Q: The target is a DUF6888 domain-containing protein from Nostoc, with this sequence: MQPLSIVCCLKKCDRNSHTIKYEVKLEPTPEQLRSFYRMSVRMSNLLRPINLVRMDERTKRIVMLVGDTIEIEIYPNGEVVTK

The starting nanobody, numbered sequentially like the target, is: QVQLVESGGGMVQPGGSLRLSCAASGFLLFLFDMSWVRRAPGKGPEWVSYISADGITILYADSVKGRFTISRDNAKNTLYLQMNSLKPEDTALYYCARENFSYPGGYFWGQGTQVTVSS

The two are predicted to dock like this:
């Protein structure tokens, strides 16, 4: 596992102290996490496998691939869209 | 883009029937709990009917039980409300509503379809 702290180290470092301040730009918003949890519970209740979960760094959306054909996107404001 | 488009409303005499449709786009209907809600002139929203995502739980307000039937067609991504034995008090703007995962108890609404029951 590659820790997110390594990516954050490249963003901001206080060169004049031993304190390193990281900016984590890939973490989901609280709204995204709530929707992700509820959608995951929904998929489990419907007996549908979640085959992939990732953050799209460009759009900042959570992407879930469910079964073979269902793509779910969760926007930073928590809105859930399927393709 | 999430969109709900209601249709099938109109004017009908008491005792008549109408079938409302709600076409969903931007999401797969069967992944969400869905409801019909109505708003009579000068009144706040009134819940009418509900169907769970898996289709197993179906609920109706007491005022419409035995007269209204909620259903859906997953292949057409469309929710329906069959309304029979219509009464003047059923006159309202009818909305289909999808649960909002960001806020428990919240819903996304369409623009609604008008149902008017009068002689």
């Amino acid at each position: 596992m590659q820790p997110l702290s390594i990516v954050c180290c490249l963003k901001k470092c206080d060169r004049n102290s031993h304190t390193i301040k990281y900016e984590v730009k890939l973490e989901p918003t609280p709204e995204q996490l709530r929707s992700f949890y509820r959608m995951s519970v929904r998929m489990s209740n419907l007996l549908r496998p979640i085959n992939l979960v990732r953050m799209d760094e460009r759009t900042k959306r959570i992407v879930m691939l469910v079964g073979d054909t269902i793509e779910i996107e969760i926007y930073p404001n928590g809105e859930v869209v399927t393709k | 883009q999430v969109q709900l488009v209601e249709s099938g409303g109109g004017m009908v005499q008491p005792g008549g029937s109408l079938r409302l449709s709600c076409a969903a786009s931007g999401f797969l209907l069967f992944l969400f709990d869905m409801s019909w809600v109505r708003r009579a002139p000068g009144k706040g929203p009134e819940w009418v009917s509900y169907i769970s995502a898996d289709g197993i739980t179906i609920l109706y307000a007491d005022s419409v039980k035995g007269r209204f039937t909620i259903s859906r067609d997953n292949a057409k991504n469309t929710l329906y409300l069959q309304m029979n034995s219509l009464k003047p008090e059923d006159t309202a703007l009818y909305y289909c509503a999808r649960e909002n995962f960001s806020y428990p108890g919240g819903y996304f609404w369409g623009q609604g379809t008008q149902v008017t029951v009068s002689s």

A: All structures and outcomes here are computed, not measured, with each effect judged by comparing predicted interfaces.

Q: What does mutating the binder's Asn100 to Phe, in CDR3, do?

A: The variant scores below the starting sequence. The Asn100 backbone hydrogen-bonds to target Arg38, and with Phe the binder has no reliable placement. The bulky ring may disturb the loop's shape.

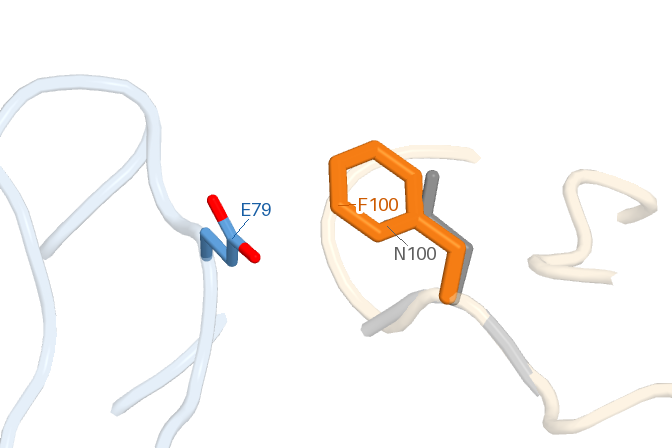
Asn100 to Phe, overlaid on the parent pose near target Glu79, with the old side chain gray, the new one orange and target residues blue. Throughout, dashed lines are the polar contacts of just the one model drawn; the text follows the consensus of the predictions, so the two can differ.

Q: And Leu31 to Val, in CDR1?

A: The calculation disfavors it. Leu31 rests against target Met43 and hydrogen-bonds through its backbone to target Arg42. Val leaves the pose uncertain, perhaps because it is too short to reach the methionine.

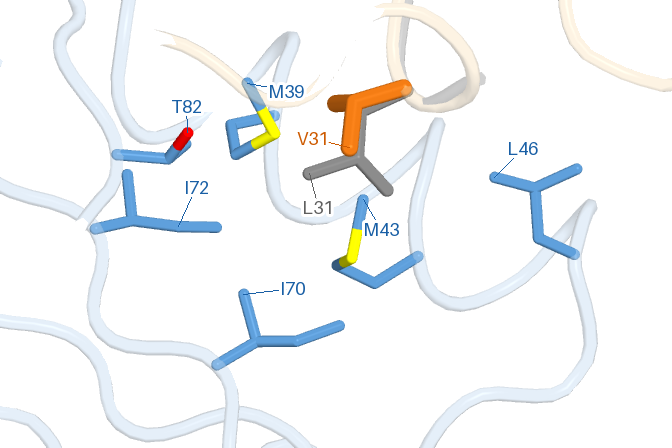
Leu31 to Val, overlaid on the parent pose among target Met39, Met43, Leu46 and Ile70.

Q: How does Arg98 to Met, in CDR3, fare?

A: It is predicted to be harmful. Arg98 hydrogen-bonds to the backbone of target Val80. The Met side chain cannot donate that bond, which may be why no convincing complex emerges.

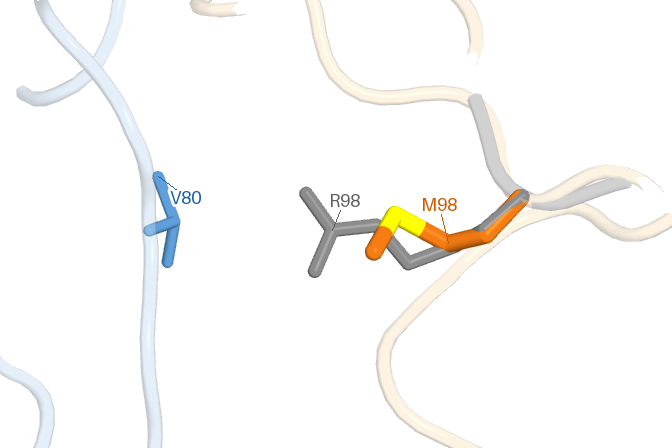
Arg98 to Met, overlaid on the parent pose beside target Val80.

Q: What about Phe101 to Glu, in the same loop?

A: By the model, this variant is less likely to bind. Phe101 lies against target Ser35, Arg38, Met39, Arg42 and Val80, spanning helix and strand. With Glu the pose is unresolved, possibly through loss of that nonpolar packing.

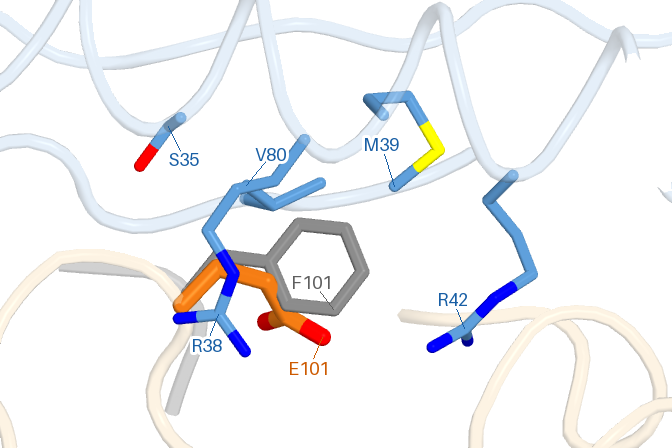
Phe101 to Glu, overlaid on the parent pose with target Ser35, Arg38, Met39, Arg42 and Val80.

Q: What happens with Gly26 to Trp, in CDR1?

A: The modelled interaction gets weaker. Gly26 forms a backbone-to-backbone hydrogen bond with Thr82 on a target strand. The Trp variant has no dependable pose, suggesting that so large a ring fits poorly here.

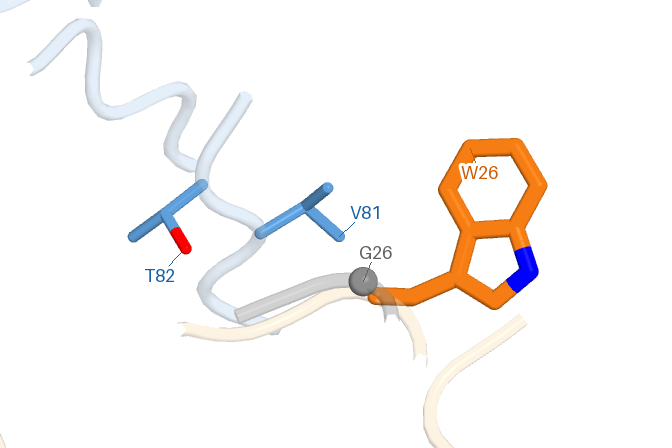
Gly26 to Trp, beside target Val81 and Thr82.

Q: And Glu99 to Tyr, in CDR3?

A: It scores below the parent sequence. Glu99 makes salt bridges with target Arg38 and Arg42. Neutral Tyr cannot pair with those charges, a plausible reason why the binder's placement becomes uncertain.

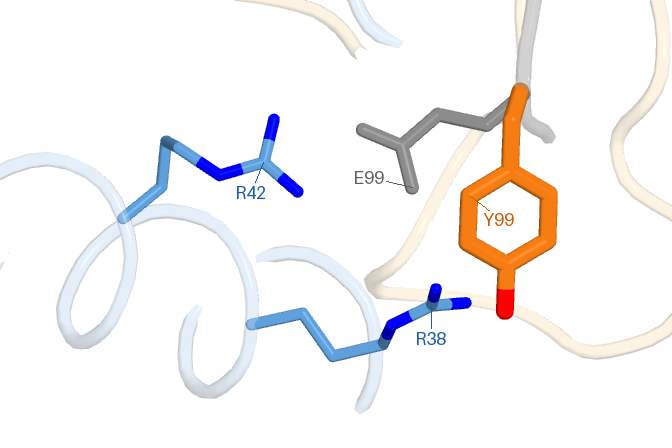
Glu99 to Tyr, overlaid on the parent pose facing target Arg38 and Arg42.

Q: What does Gly26 to Thr do?

A: The calculation favors it, and this variant becomes the parent sequence. The backbone bond to target Thr82 persists. Binder Leu28 gains packing against Thr82, binder Ser102 trades contact with target Gly78 for a hydrogen bond to target Ser35, and binder Phe101 leaves target Val80. Small, beta-branched Thr suits an extended backbone, so it may steady the pairing without Trp's bulk.

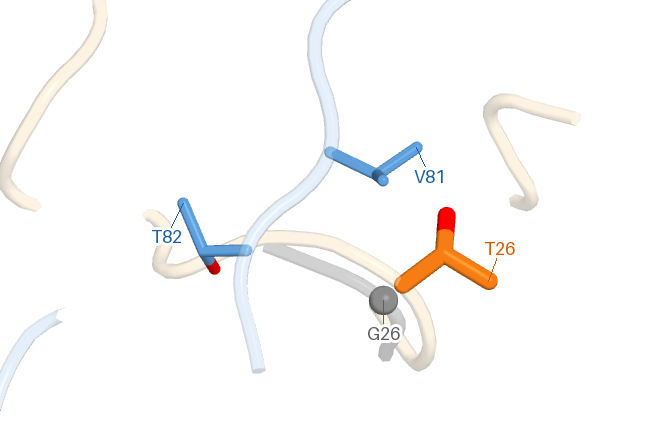
Gly26 to Thr, beside target Val81 and Thr82.

Q: How about Asp54 to Met, in CDR2?

A: The mutation is predicted to be harmful. Asp54 only grazes target Leu46, whereas Met settles against it, so the contacts do not explain the result.

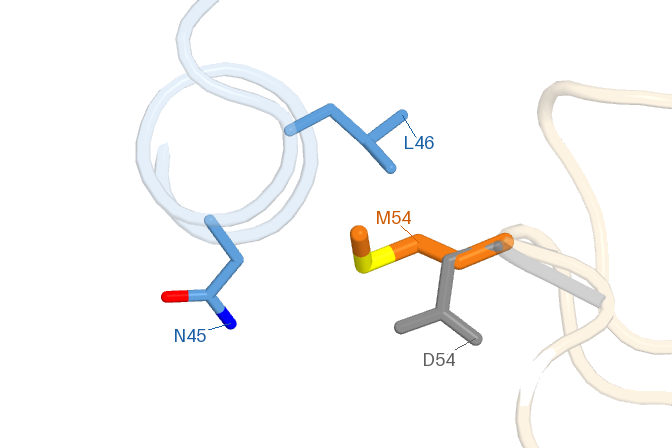
Asp54 to Met, near target Asn45 and Leu46.

Q: And Arg98 to Lys?

A: The modelled interaction gets weaker, with no trustworthy pose. Lys keeps the positive charge, so the bond to the target's Val80 backbone may depend on Arg's longer reach and flat guanidinium group.

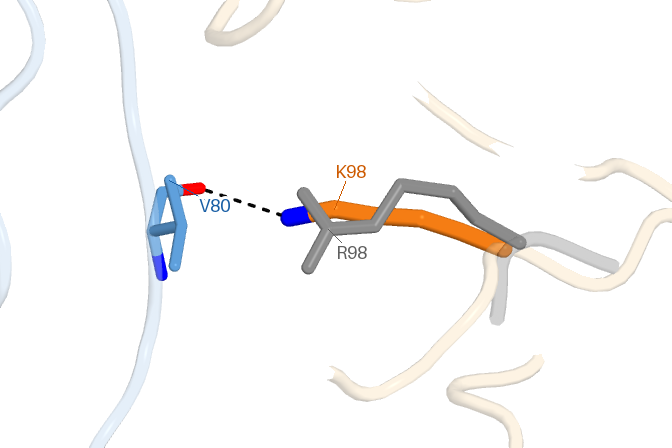
Arg98 to Lys, beside target Val80.

Q: What does Phe101 to Glu do with Thr26 present?

A: It scores above the parent sequence and is carried forward. Glu101 keeps the packing along the target helix and adds a salt bridge to Arg42, while binder Asp33 and Glu99 lose theirs to that arginine. Binder Ala53 shifts from target Arg42 to Leu46, and binder Leu31 and Ser102 gain contact with target Ile70 and Glu31, respectively.

Only Thr26 distinguishes this from the earlier Glu101 variant, so the effect depends on context. With Thr26, Phe101 already lacks its contact with target Val80, perhaps making the ring easier to give up.

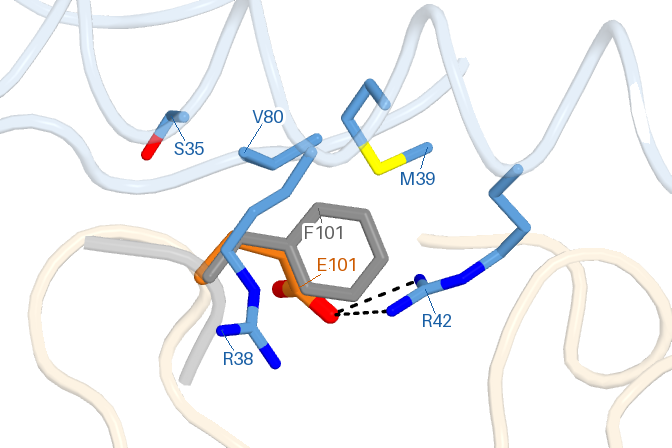
Phe101 to Glu, with target Ser35, Arg38, Met39, Arg42 and Val80.

Q: What about Leu28 to Ser, in CDR1?

A: By the model, the variant is far less likely to bind. Leu28 leans on target Ile70 while its backbone bonds to target Thr82. Small, polar Ser yields no clear pose, suggesting that the hydrophobic contact matters.

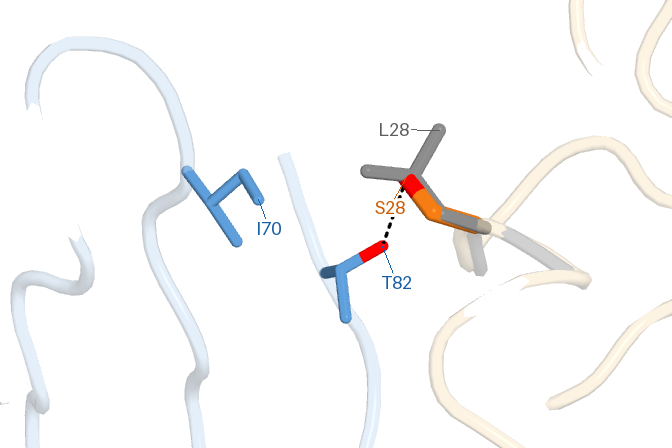
Leu28 to Ser, near target Ile70 and Thr82.

Q: How does Ser102 to Tyr, in CDR3, fare?

A: It is strongly disfavored by the calculation. Ser102 hydrogen-bonds with target Glu31, Arg34, Ser35 and Gly78. Tyr probably overfills this snug space, and the binder cannot be placed reliably.

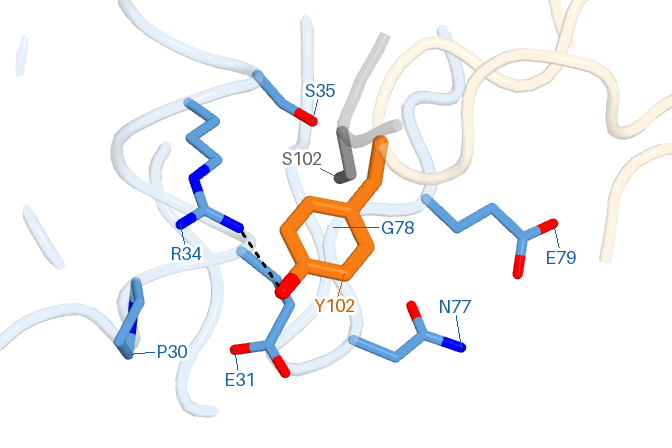
Ser102 to Tyr, among target Glu31, Arg34, Ser35 and Gly78.

Q: And Ser102 to Ala?

A: The modelled interaction gets stronger, so Ala102 joins the parent sequence. The hydroxyl's hydrogen bonds disappear, but Ala nestles against target Glu31 and Gly78 and keeps its backbone bonds to target Arg34 and Ser35. Small size seems to matter more here than polarity.

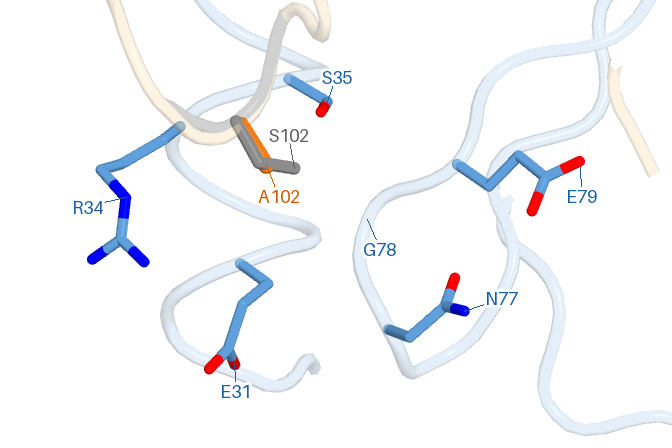
Ser102 to Ala, among target Glu31, Arg34, Ser35 and Gly78.

Q: What happens with Phe27 to Leu, in CDR1?

A: It scores far below the parent sequence. Phe27 only brushes target Val81 and Thr82, and Leu is similarly peripheral at Val80 and Thr82. Binder Gln1 loses its backbone bond to target Glu79 and binder Glu101 its packing against target Arg42, while binder Leu31 gains contact with Thr82. Direct contacts explain little here; the ring may support CDR1's shape.

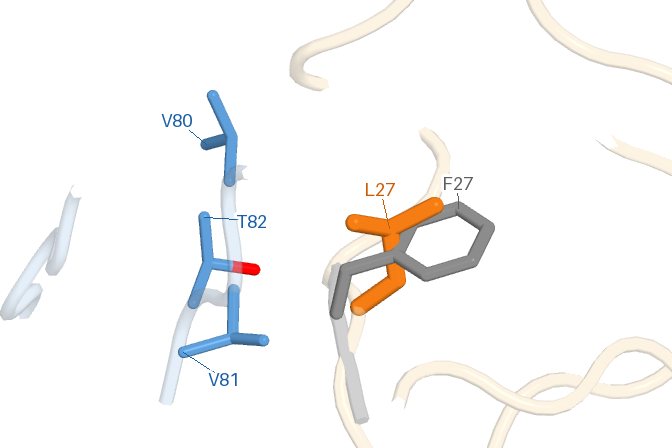
Phe27 to Leu, near target Val80, Val81 and Thr82.

Q: And Phe32 to Asn, also in CDR1?

A: This is predicted to be very harmful. Phe32 sits against target Met39, Val80 and Thr82, where helix meets strand. Smaller, polar Asn probably cannot cover that largely nonpolar patch, and the pose becomes uncertain.

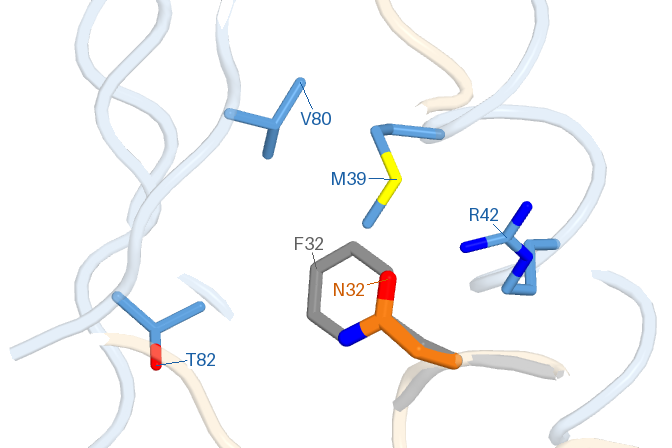
Phe32 to Asn, overlaid on the parent pose with target Met39, Arg42, Val80 and Thr82.

Q: What does Phe27 to Asp do?

A: The modelled interaction gets much weaker. Despite Phe27's light contact with target Val81 and Thr82, Asp leaves no credible pose. As with Leu, this hints at a structural role for the ring.

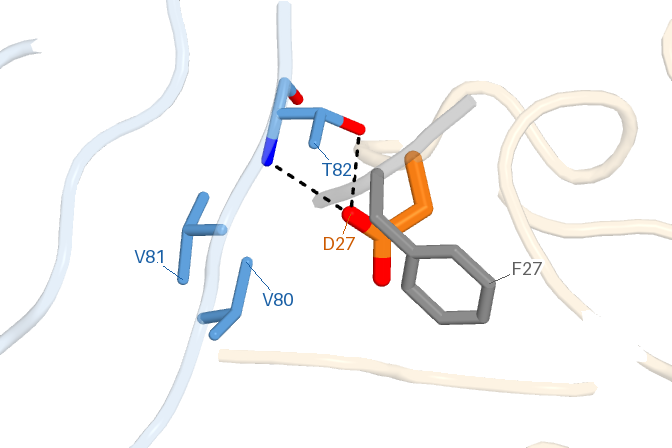
Phe27 to Asp, near target Val80, Val81 and Thr82.

Q: How about Thr26 to Gly?

A: The calculation disfavors this reversal. The backbone bond to target Thr82 survives, but binder Gln1 loses its bond to target Glu79. That fits the idea that Thr steadies this region better than flexible Gly.

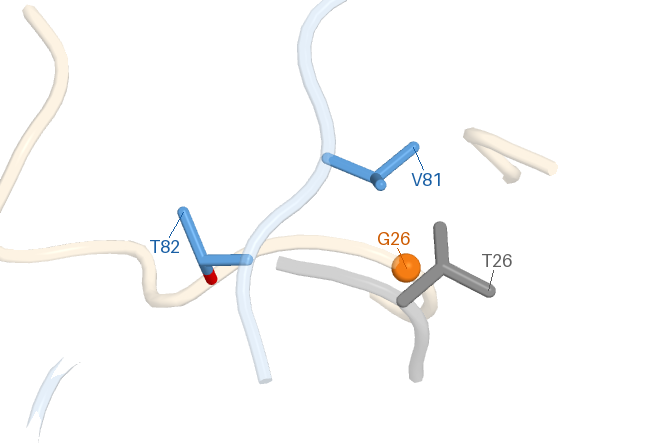
Thr26 to Gly, beside target Val81 and Thr82.

Q: And Arg98 to Asp?

A: The model makes this variant much less likely to bind. Short, negative Asp cannot replace Arg as a donor to the target's Val80 backbone, which may explain why no settled pose appears.

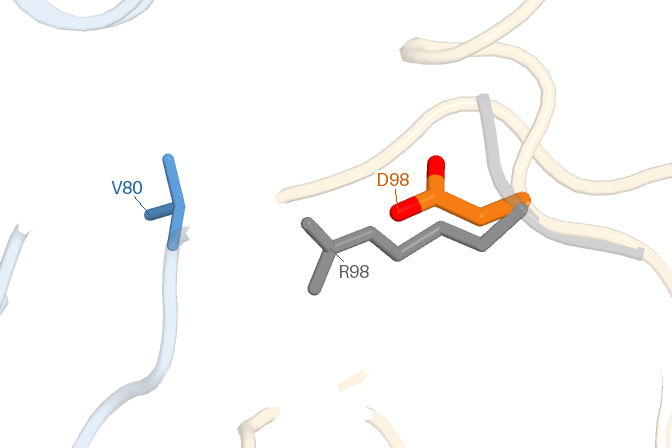
Arg98 to Asp, overlaid on the parent pose beside target Val80.

Q: Which variant ranks highest overall?

A: The one combining Gly26 to Thr, Phe101 to Glu and Ser102 to Ala. It scores far above the start, and its interface is predicted with moderate confidence.

Its sequence is: QVQLVESGGGMVQPGGSLRLSCAASTFLLFLFDMSWVRRAPGKGPEWVSYISADGITILYADSVKGRFTISRDNAKNTLYLQMNSLKPEDTALYYCARENEAYPGGYFWGQGTQVTVSS

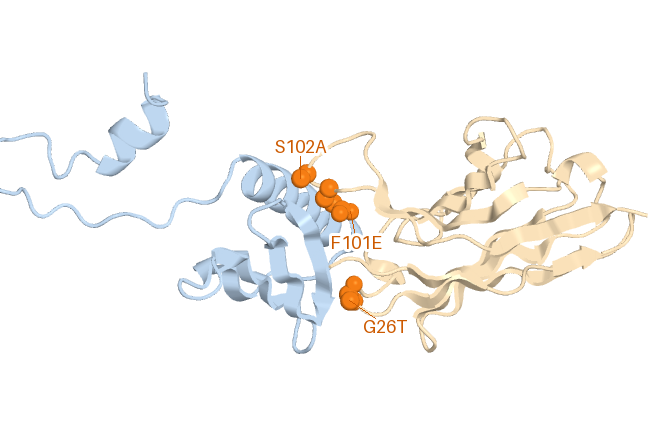
The whole final complex, with the target pale blue, the binder pale orange and side chains that differ from the start as orange spheres.

Q: What does this target want from a binder?

A: Along the target strand, the predictions favor binder Thr26 pairing with the Thr82 backbone and binder Arg98 bonding to the Val80 backbone. They favor sizeable hydrophobic side chains, binder Leu28, Leu31 and Phe32, over target Ile70, Met43, Met39 and Val80, with aromatic Phe27 probably supporting CDR1.

Along the target helix, they favor acidic binder Glu99 facing Arg38 and, with Thr26 present, Glu101 facing Arg42. Binder Asn100 and a small Ala102 supply backbone hydrogen bonds there.

They disfavor large rings at binder positions 26, 100 and 102, smaller side chains at the hydrophobic positions, Met at 54, Tyr at 99, and replacing Arg98, even with Lys.